The starting design is a nanobody that lies across the strands of a DUF4286 family protein from Flavobacteriales. All structures and outcomes here come from computation, not experiment.

Target: MILYNVTINIDDEVHDEWLSWMKEVHIPDVMNTGYFVENKICKILAESEGGVSYSIQYLCKSMDELENYQKEHAPRLQKEHTDKYAGRFAAFRTLLEVVHKQDK

Starting binder: QVQLQESGGGLVQPGGSLRLSCAASGFTNGFYMDYWVRQAPEKGLEWVSTIEDIEGWTYYKDSVKGRFTVSRDNAKNTLYLQMNSLKPEDAAQYYCARFDFGHGFRSYRGQGTQVTVSS

Modelled complex:
Amino acid sequence: MILYNVTINIDDEVHDEWLSWMKEVHIPDVMNTGYFVENKICKILAESEGGVSYSIQYLCKSMDELENYQKEHAPRLQKEHTDKYAGRFAAFRTLLEVVHKQDK
Amino acid sequence: QVQLQESGGGLVQPGGSLRLSCAASGFTNGFYMDYWVRQAPEKGLEWVSTIEDIEGWTYYKDSVKGRFTVSRDNAKNTLYLQMNSLKPEDAAQYYCARFDFGHGFRSYRGQGTQVTVSS
């Protein structure tokens, strides 16, 4: 299992609009590609000098499927976000392998 | 005392090329999003291009896509913007900027370098 993680800081002035759009439009658009089995968006609780920070997590079954997502959909979906919020956010991506999960 | 210092601006004819450099110093063990913004006379700041840390994803304002290339040399701690096929509308003061996720979750911006495009 591969966790595609996006760490993002979004400007205060657009935060409420951005969060609603992420939950109602953008995250569903990513999930509807069929490449991800789960999404979670988590607020990063660390203090910041500006904006609000989040971890946006998409769980994928394999690197092969993630690479296909990156080829087939990622340019369009990144452009969707950038066209709307360029200059109002900072972000970076990490690719993580799930090495252990334990449920209660 | 973090610092971002741009260089490489100048006067160029339409269709010409320039390479901007941005030397970063004083930053410690952080994760960054590095980006270029520009400001033409009597206009606001306009985002141009971004390069992300770790996976190195790049993206561009539509009007510069295919003409500009952002890159970073981590060994030299230097950000670059290669500008090809320059147009009069690209003339502006260009600033490099860095968002630091490790320290304060804030952006830093350099003093800028002037790009002038004239026939």

Numbering is sequential along each chain. The binder's CDR1 and CDR2 loops line the target's Phe89 to Leu95 strand, where binder Glu52 forms a salt bridge with Arg93. In CDR3, Phe101 spans that strand and another, while Phe105 and Arg106 reach the target loop around Ser48. Framework Trp47 and Asp62 meet a target helix.

## Variant 1: positions 55, 57 and 99

Glu55Ile + Trp57Ser + Phe99Asn, applied to the starting design, yields a far looser predicted binder. Ile55 keeps the old contacts, but Ser57 gives up tryptophan's packing against target Tyr4, Gln70, Gln78 and Arg93, and Asn99 loses target Asn9. Removing the aromatic rings is the likely cost.

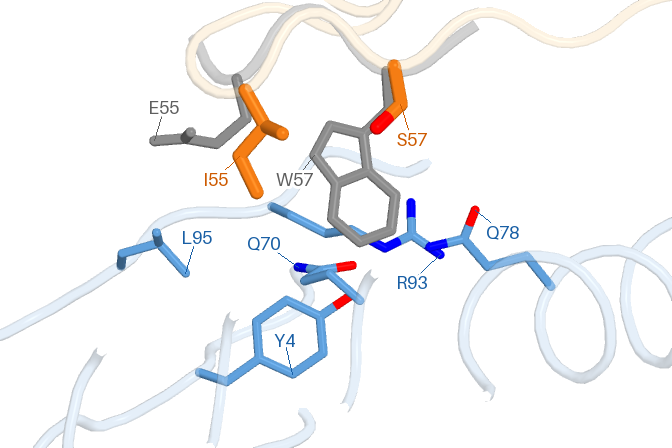
Glu55Ile and Trp57Ser, with old side chains gray, new ones orange, and target residues including Gln78 and Arg93 blue. Only one of the repeated predictions is pictured each time, with dashes for its possible hydrogen bonds; only those that persist from model to model count as bonds in the text.

## Variant 2: positions 31 and 55

Binding is evaluated for Phe31Arg + Glu55Gly, which is predicted to hurt it greatly. Arg31 still rests on target Phe92, whereas Gly55 loses target Leu95 and only grazes Arg93. This suggests that position 55 needs a side chain to cover that patch.

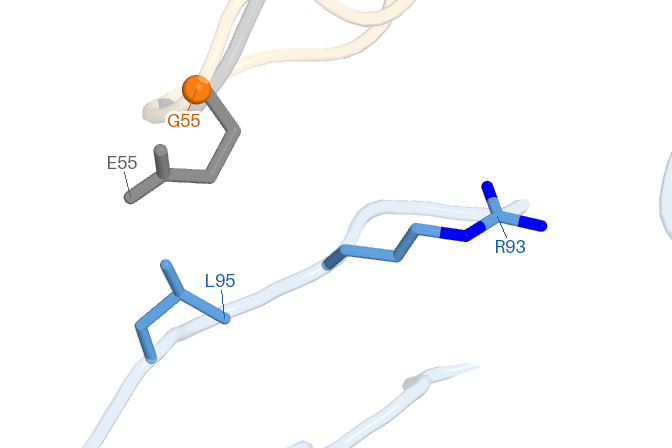
Glu55Gly beside target Arg93 and Leu95.

## Variant 3: positions 31, 33 and 101

Carrying Phe31Trp + Met33Phe + Phe101Tyr, the binder is expected to be far weaker than the parent, the best design so far. It cannot be placed reliably on the target, so no contacts explain the result. Every edit adds bulk near target Ala90 to Phe92, making crowding plausible.

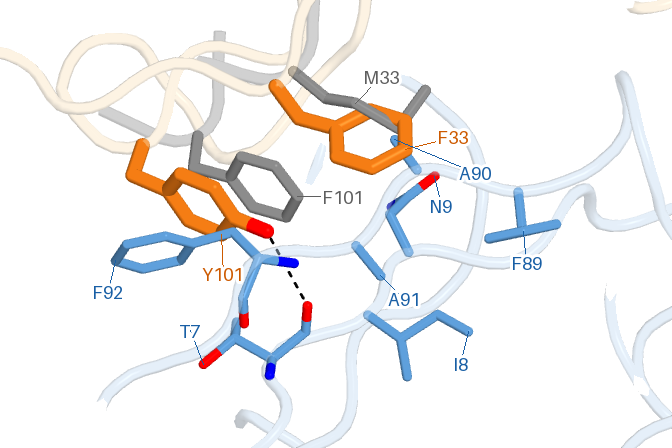
Phe101Tyr and Met33Phe with target Thr7 to Asn9 and Phe89 to Phe92.

## Variant 4: positions 33, 55 and 105

The modelled interaction of the Met33Thr + Glu55Leu + Phe105Tyr variant gains strength over the parent. The small, polar Thr33 adds a hydrogen bond to the backbone of target Ala91. Leu55 offers a nonpolar partner to target Leu95, and Tyr105 preserves the loop contacts. No edit can be credited alone, and all are carried forward.

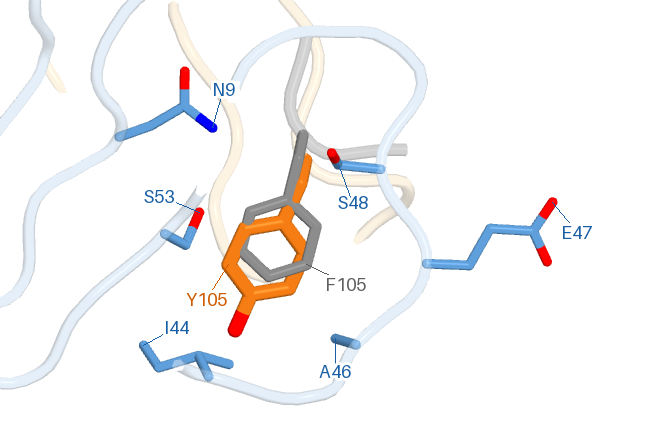
Phe105Tyr near target Ala46, Ser48 and Ser53.

## Variant 5: positions 54 and 107

The binder is modified through Ile54Gly + Ser107Arg, and its predicted affinity rises. Arg107 forms a salt bridge with target Asp11, where serine had no lasting contact. Gly54 surrenders packing on target Phe92 and Thr94, but binder Leu55 gains a backbone hydrogen bond with target Arg93, perhaps because glycine lets the loop settle. Both edits are kept.

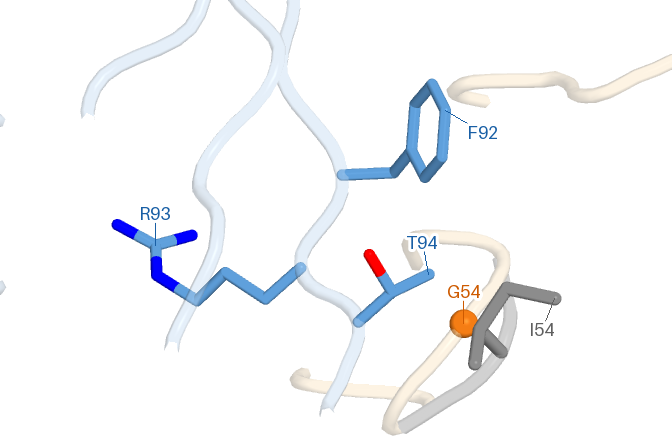
Ile54Gly beside target Phe92, Arg93 and Thr94.

## Variant 6: positions 59 and 106

Tyr59Arg + Arg106Thr yields a much looser binder in the prediction. Arg59 retains target Gln78 but loses Phe89, and Thr106 touches target Glu49 without the former salt bridge. Either loss could contribute.

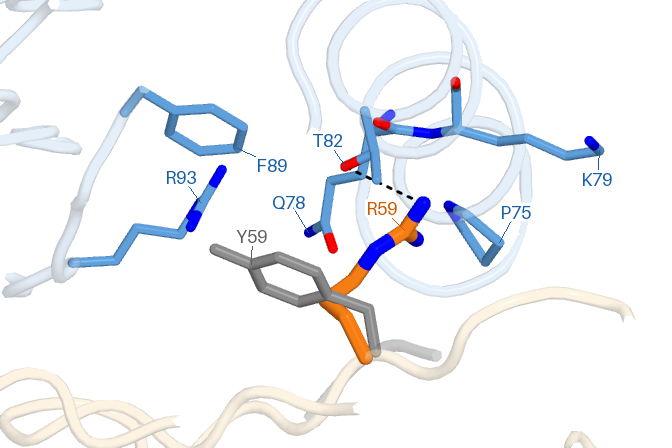
Tyr59Arg near target Gln78, Lys79 and Phe89.

## Variant 7: positions 57 and 106

Trp57Tyr + Arg106Asn severely hurts computed binding. Tyr57 trades packing on target Ala74 for a hydrogen bond to Gln70, and Asn106 gives up the salt bridge. Binder Glu52 and Gly104 also lose hydrogen bonds to the target backbone, suggesting a wider disturbance.

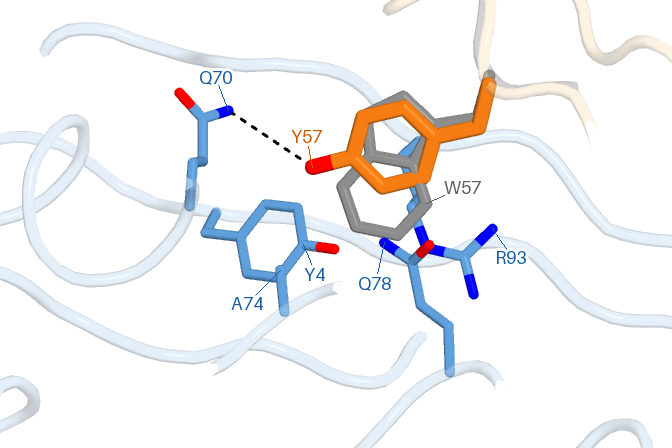
Trp57Tyr among target Gln70, Ala74, Gln78 and Arg93.

## Variant 8: positions 31 and 106

Carrying Phe31Trp + Arg106Gln, the design is expected to bind about as well as the parent, which stays. Trp31 extends to target Thr94, while the salt bridge to target Glu49 and binder Glu52's hydrogen bond to the target backbone disappear. That bridge seems dispensable, unless the added packing compensates.

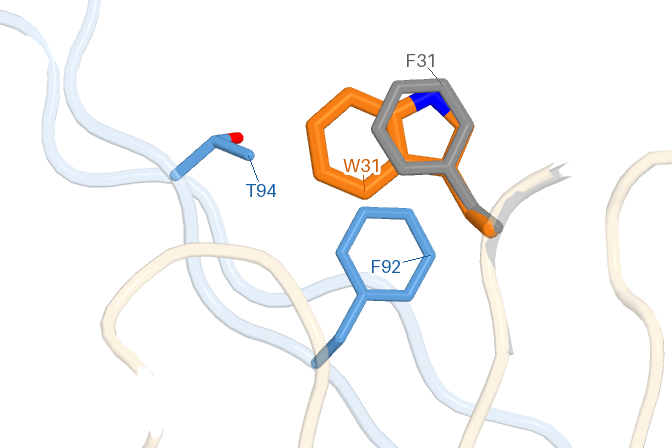
Phe31Trp beside target Phe92 and Thr94.

## Variant 9: positions 52 and 105

The predicted interaction of the Glu52Tyr + Tyr105Asp variant loses much of the parent's strength. No trustworthy arrangement emerges, so explanations are tentative. The edits remove the charge that pairs with target Arg93 and the ring that covers target Ala46, Ser48 and Ser53.

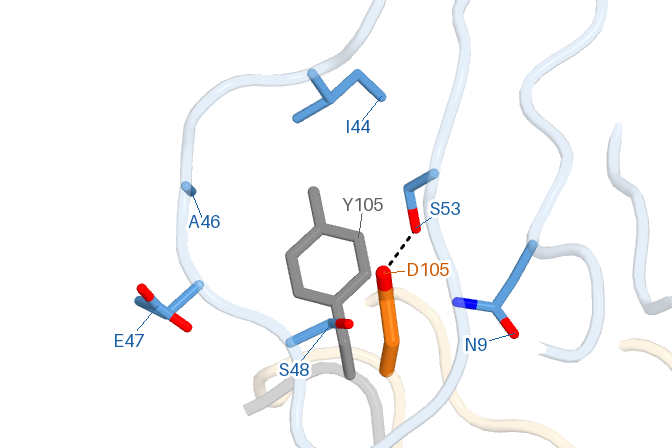
Tyr105Asp with target Ala46, Glu47, Ser48 and Ser53.

## Variant 10: positions 53, 57 and 103

With Asp53Gly + Trp57Tyr + His103Ser, modelled affinity falls. Positions 53 and 103 make little or no contact before or after. Tyr57 again exchanges target Ala74 for Gln70, and its hydrogen bond may not repay the loss of tryptophan's broader ring.

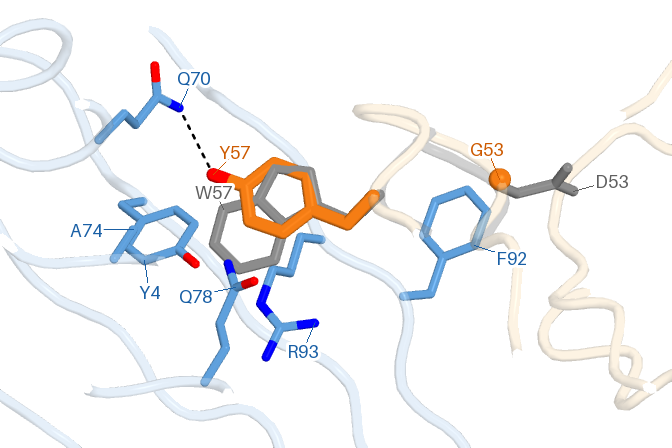
Trp57Tyr and Asp53Gly near target Gln70, Ala74, Phe92 and Arg93.

## Variant 11: positions 52, 105 and 107

Glu52Leu + Tyr105Arg + Arg107His, applied to the parent, yields a far looser predicted binder. Leu52 and His107 forfeit the salt bridges to target Arg93 and Asp11, and binder Leu55 loses its backbone hydrogen bond. Arg105 finds new hydrogen bonds to the target loop, apparently too little compensation.

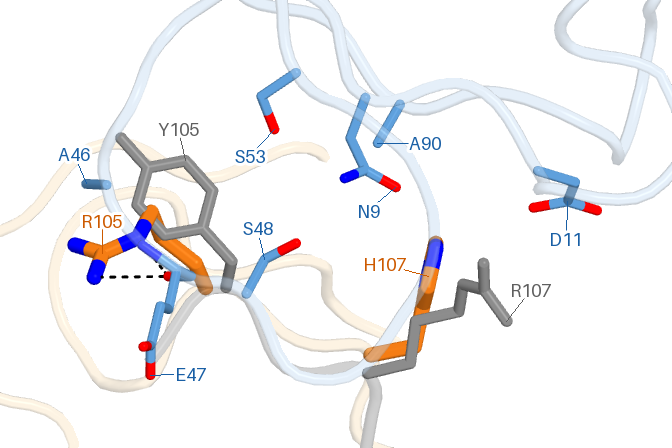
Tyr105Arg and Arg107His near target Asp11, Glu47 and Ser48.

## Variant 12: positions 31, 32 and 53

Binding is evaluated for Phe31Arg + Tyr32Phe + Asp53Gly, which is predicted to help it. Arg31 stays against target Phe92, which Phe32 and Gly53 only brush. Binder Glu52 and Tyr105 gain packing on target Arg93 and Ile44, respectively, but other packing is lost, so the contacts give no clear explanation. All three edits are carried forward. Arg31's presence here points to Gly55 as the likelier liability in variant 2.

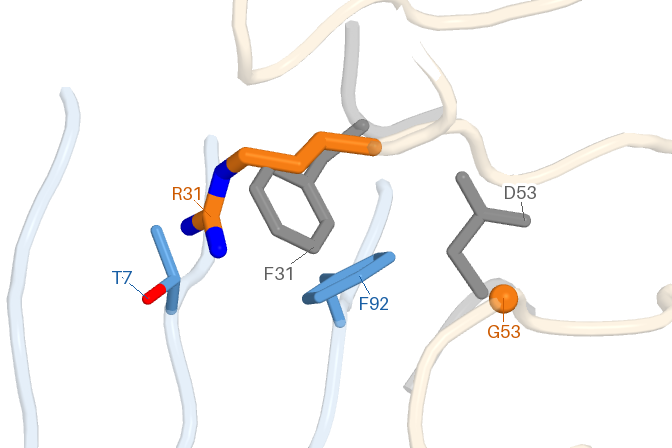
Phe31Arg and Asp53Gly with target Thr7 and Phe92.

## Variant 13: positions 30, 106 and 107

Carrying Gly30Lys + Arg106Ser + Arg107Lys, the binder is predicted to be little different from the parent, which is retained. Lys30 hardly meets the target, Lys107 preserves the salt bridge to target Asp11, and Ser106 replaces the one to target Glu49 with a hydrogen bond. Charge at 106 again appears optional.

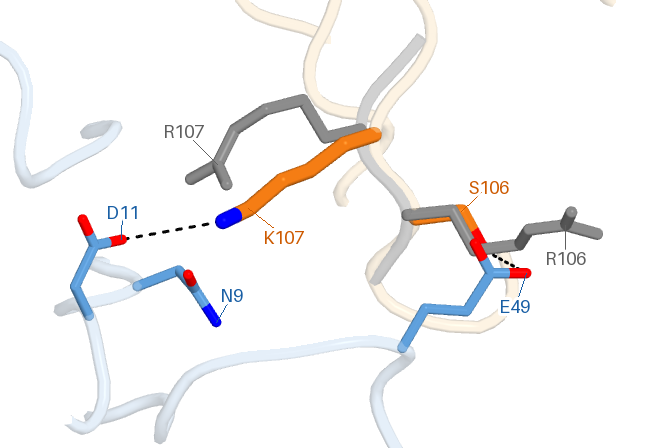
Arg107Lys and Arg106Ser near target Asn9, Asp11 and Glu49.

## Variant 14: positions 30, 53 and 101

The computed interaction of the Gly30Met + Gly53Phe + Phe101Ile variant weakens sharply. Met30 makes no steady contact, and Ile101 loses target Ile8, Ala90 and Ala91, probably because a branched chain cannot cover the strands as a flat ring does. Phe53 gains packing on target Phe92, but binder Leu55 parts from target Arg93.

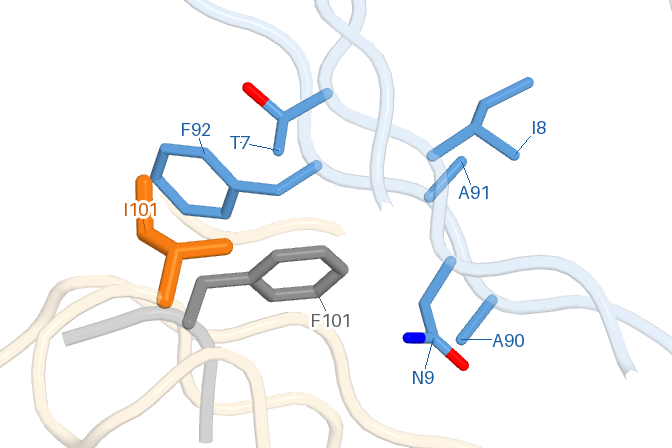
Phe101Ile with target Thr7 to Asn9 and Ala90 to Phe92.

## Variant 15: positions 30 and 59

The binder is modified through Gly30Ile + Tyr59Asn, and its predicted affinity falls steeply. Ile30 remains marginal, while Asn59 swaps packing on target Gln78 for a hydrogen bond to Thr82. Binder Leu55 loses its backbone bond and Trp57 loses target Ala74, so tyrosine may help position CDR2.

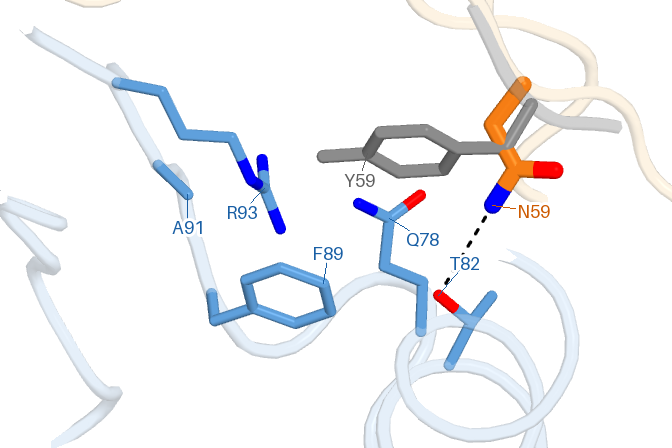
Tyr59Asn near target Gln78, Thr82 and Phe89.

## Variant 16: positions 55, 57 and 99

Leu55Phe + Trp57Tyr + Phe99Val yields a far looser modelled binder. Phe55 reaches target Tyr4, but binder positions 52 and 55 both lose hydrogen bonds to the backbone of target Arg93. Tyr57 loses target Ala74 and Val99 loses target Asn9, so the cost cannot be assigned to one edit.

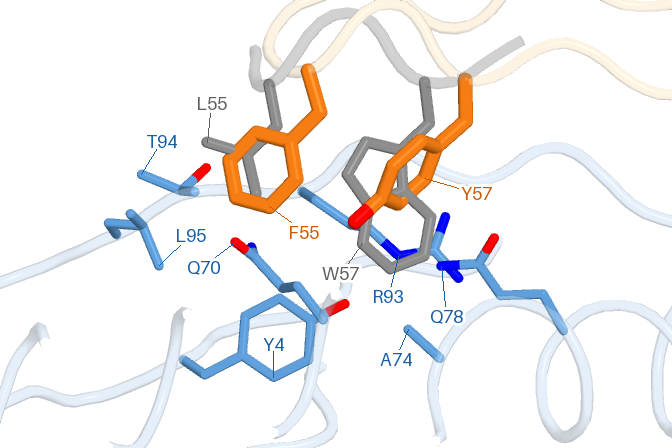
Leu55Phe and Trp57Tyr near target Tyr4, Ala74, Arg93 and Leu95.

## The resulting design

Variant 12 is the best overall and is predicted to bind far better than the start. It carries Phe31Arg + Tyr32Phe + Met33Thr + Asp53Gly + Ile54Gly + Glu55Leu + Phe105Tyr + Ser107Arg.

Final binder: QVQLQESGGGLVQPGGSLRLSCAASGFTNGRFTDYWVRQAPEKGLEWVSTIEGGLGWTYYKDSVKGRFTVSRDNAKNTLYLQMNSLKPEDAAQYYCARFDFGHGYRRYRGQGTQVTVSS

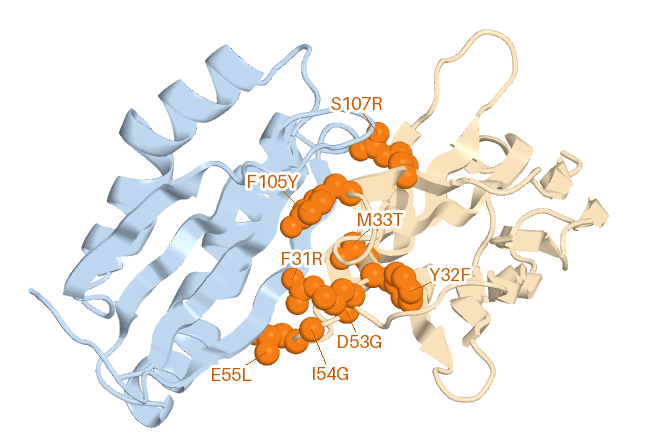
The final complex, with the target pale blue, the binder pale orange and side chains that differ from the start as orange spheres.

Because the edits come in groups, preferences at single positions are inferences. The predictions favor a binder that hydrogen-bonds to the target's backbone at Ala91 and Arg93, using a small polar Thr33, an acidic Glu52 that also pairs with the arginine's charge, and an aliphatic Leu55 preceded by glycines. Around these they favor aromatic packing: binder Trp57 and Tyr59 near target Gln78, binder Phe99 and Phe101 across the strands, and binder Tyr105 against the loop. A positive side chain at 107 suits target Asp11, while binder positions 31 and 106 tolerate variety.

The predictions disfavor variants that remove the acid at 52, strip the side chain from 55, shrink or replace the rings at 57, 59, 99, 101 and 105, or add bulk at 33 and 101 together. On this surface, a new hydrogen bond seldom appears to repay lost aromatic packing.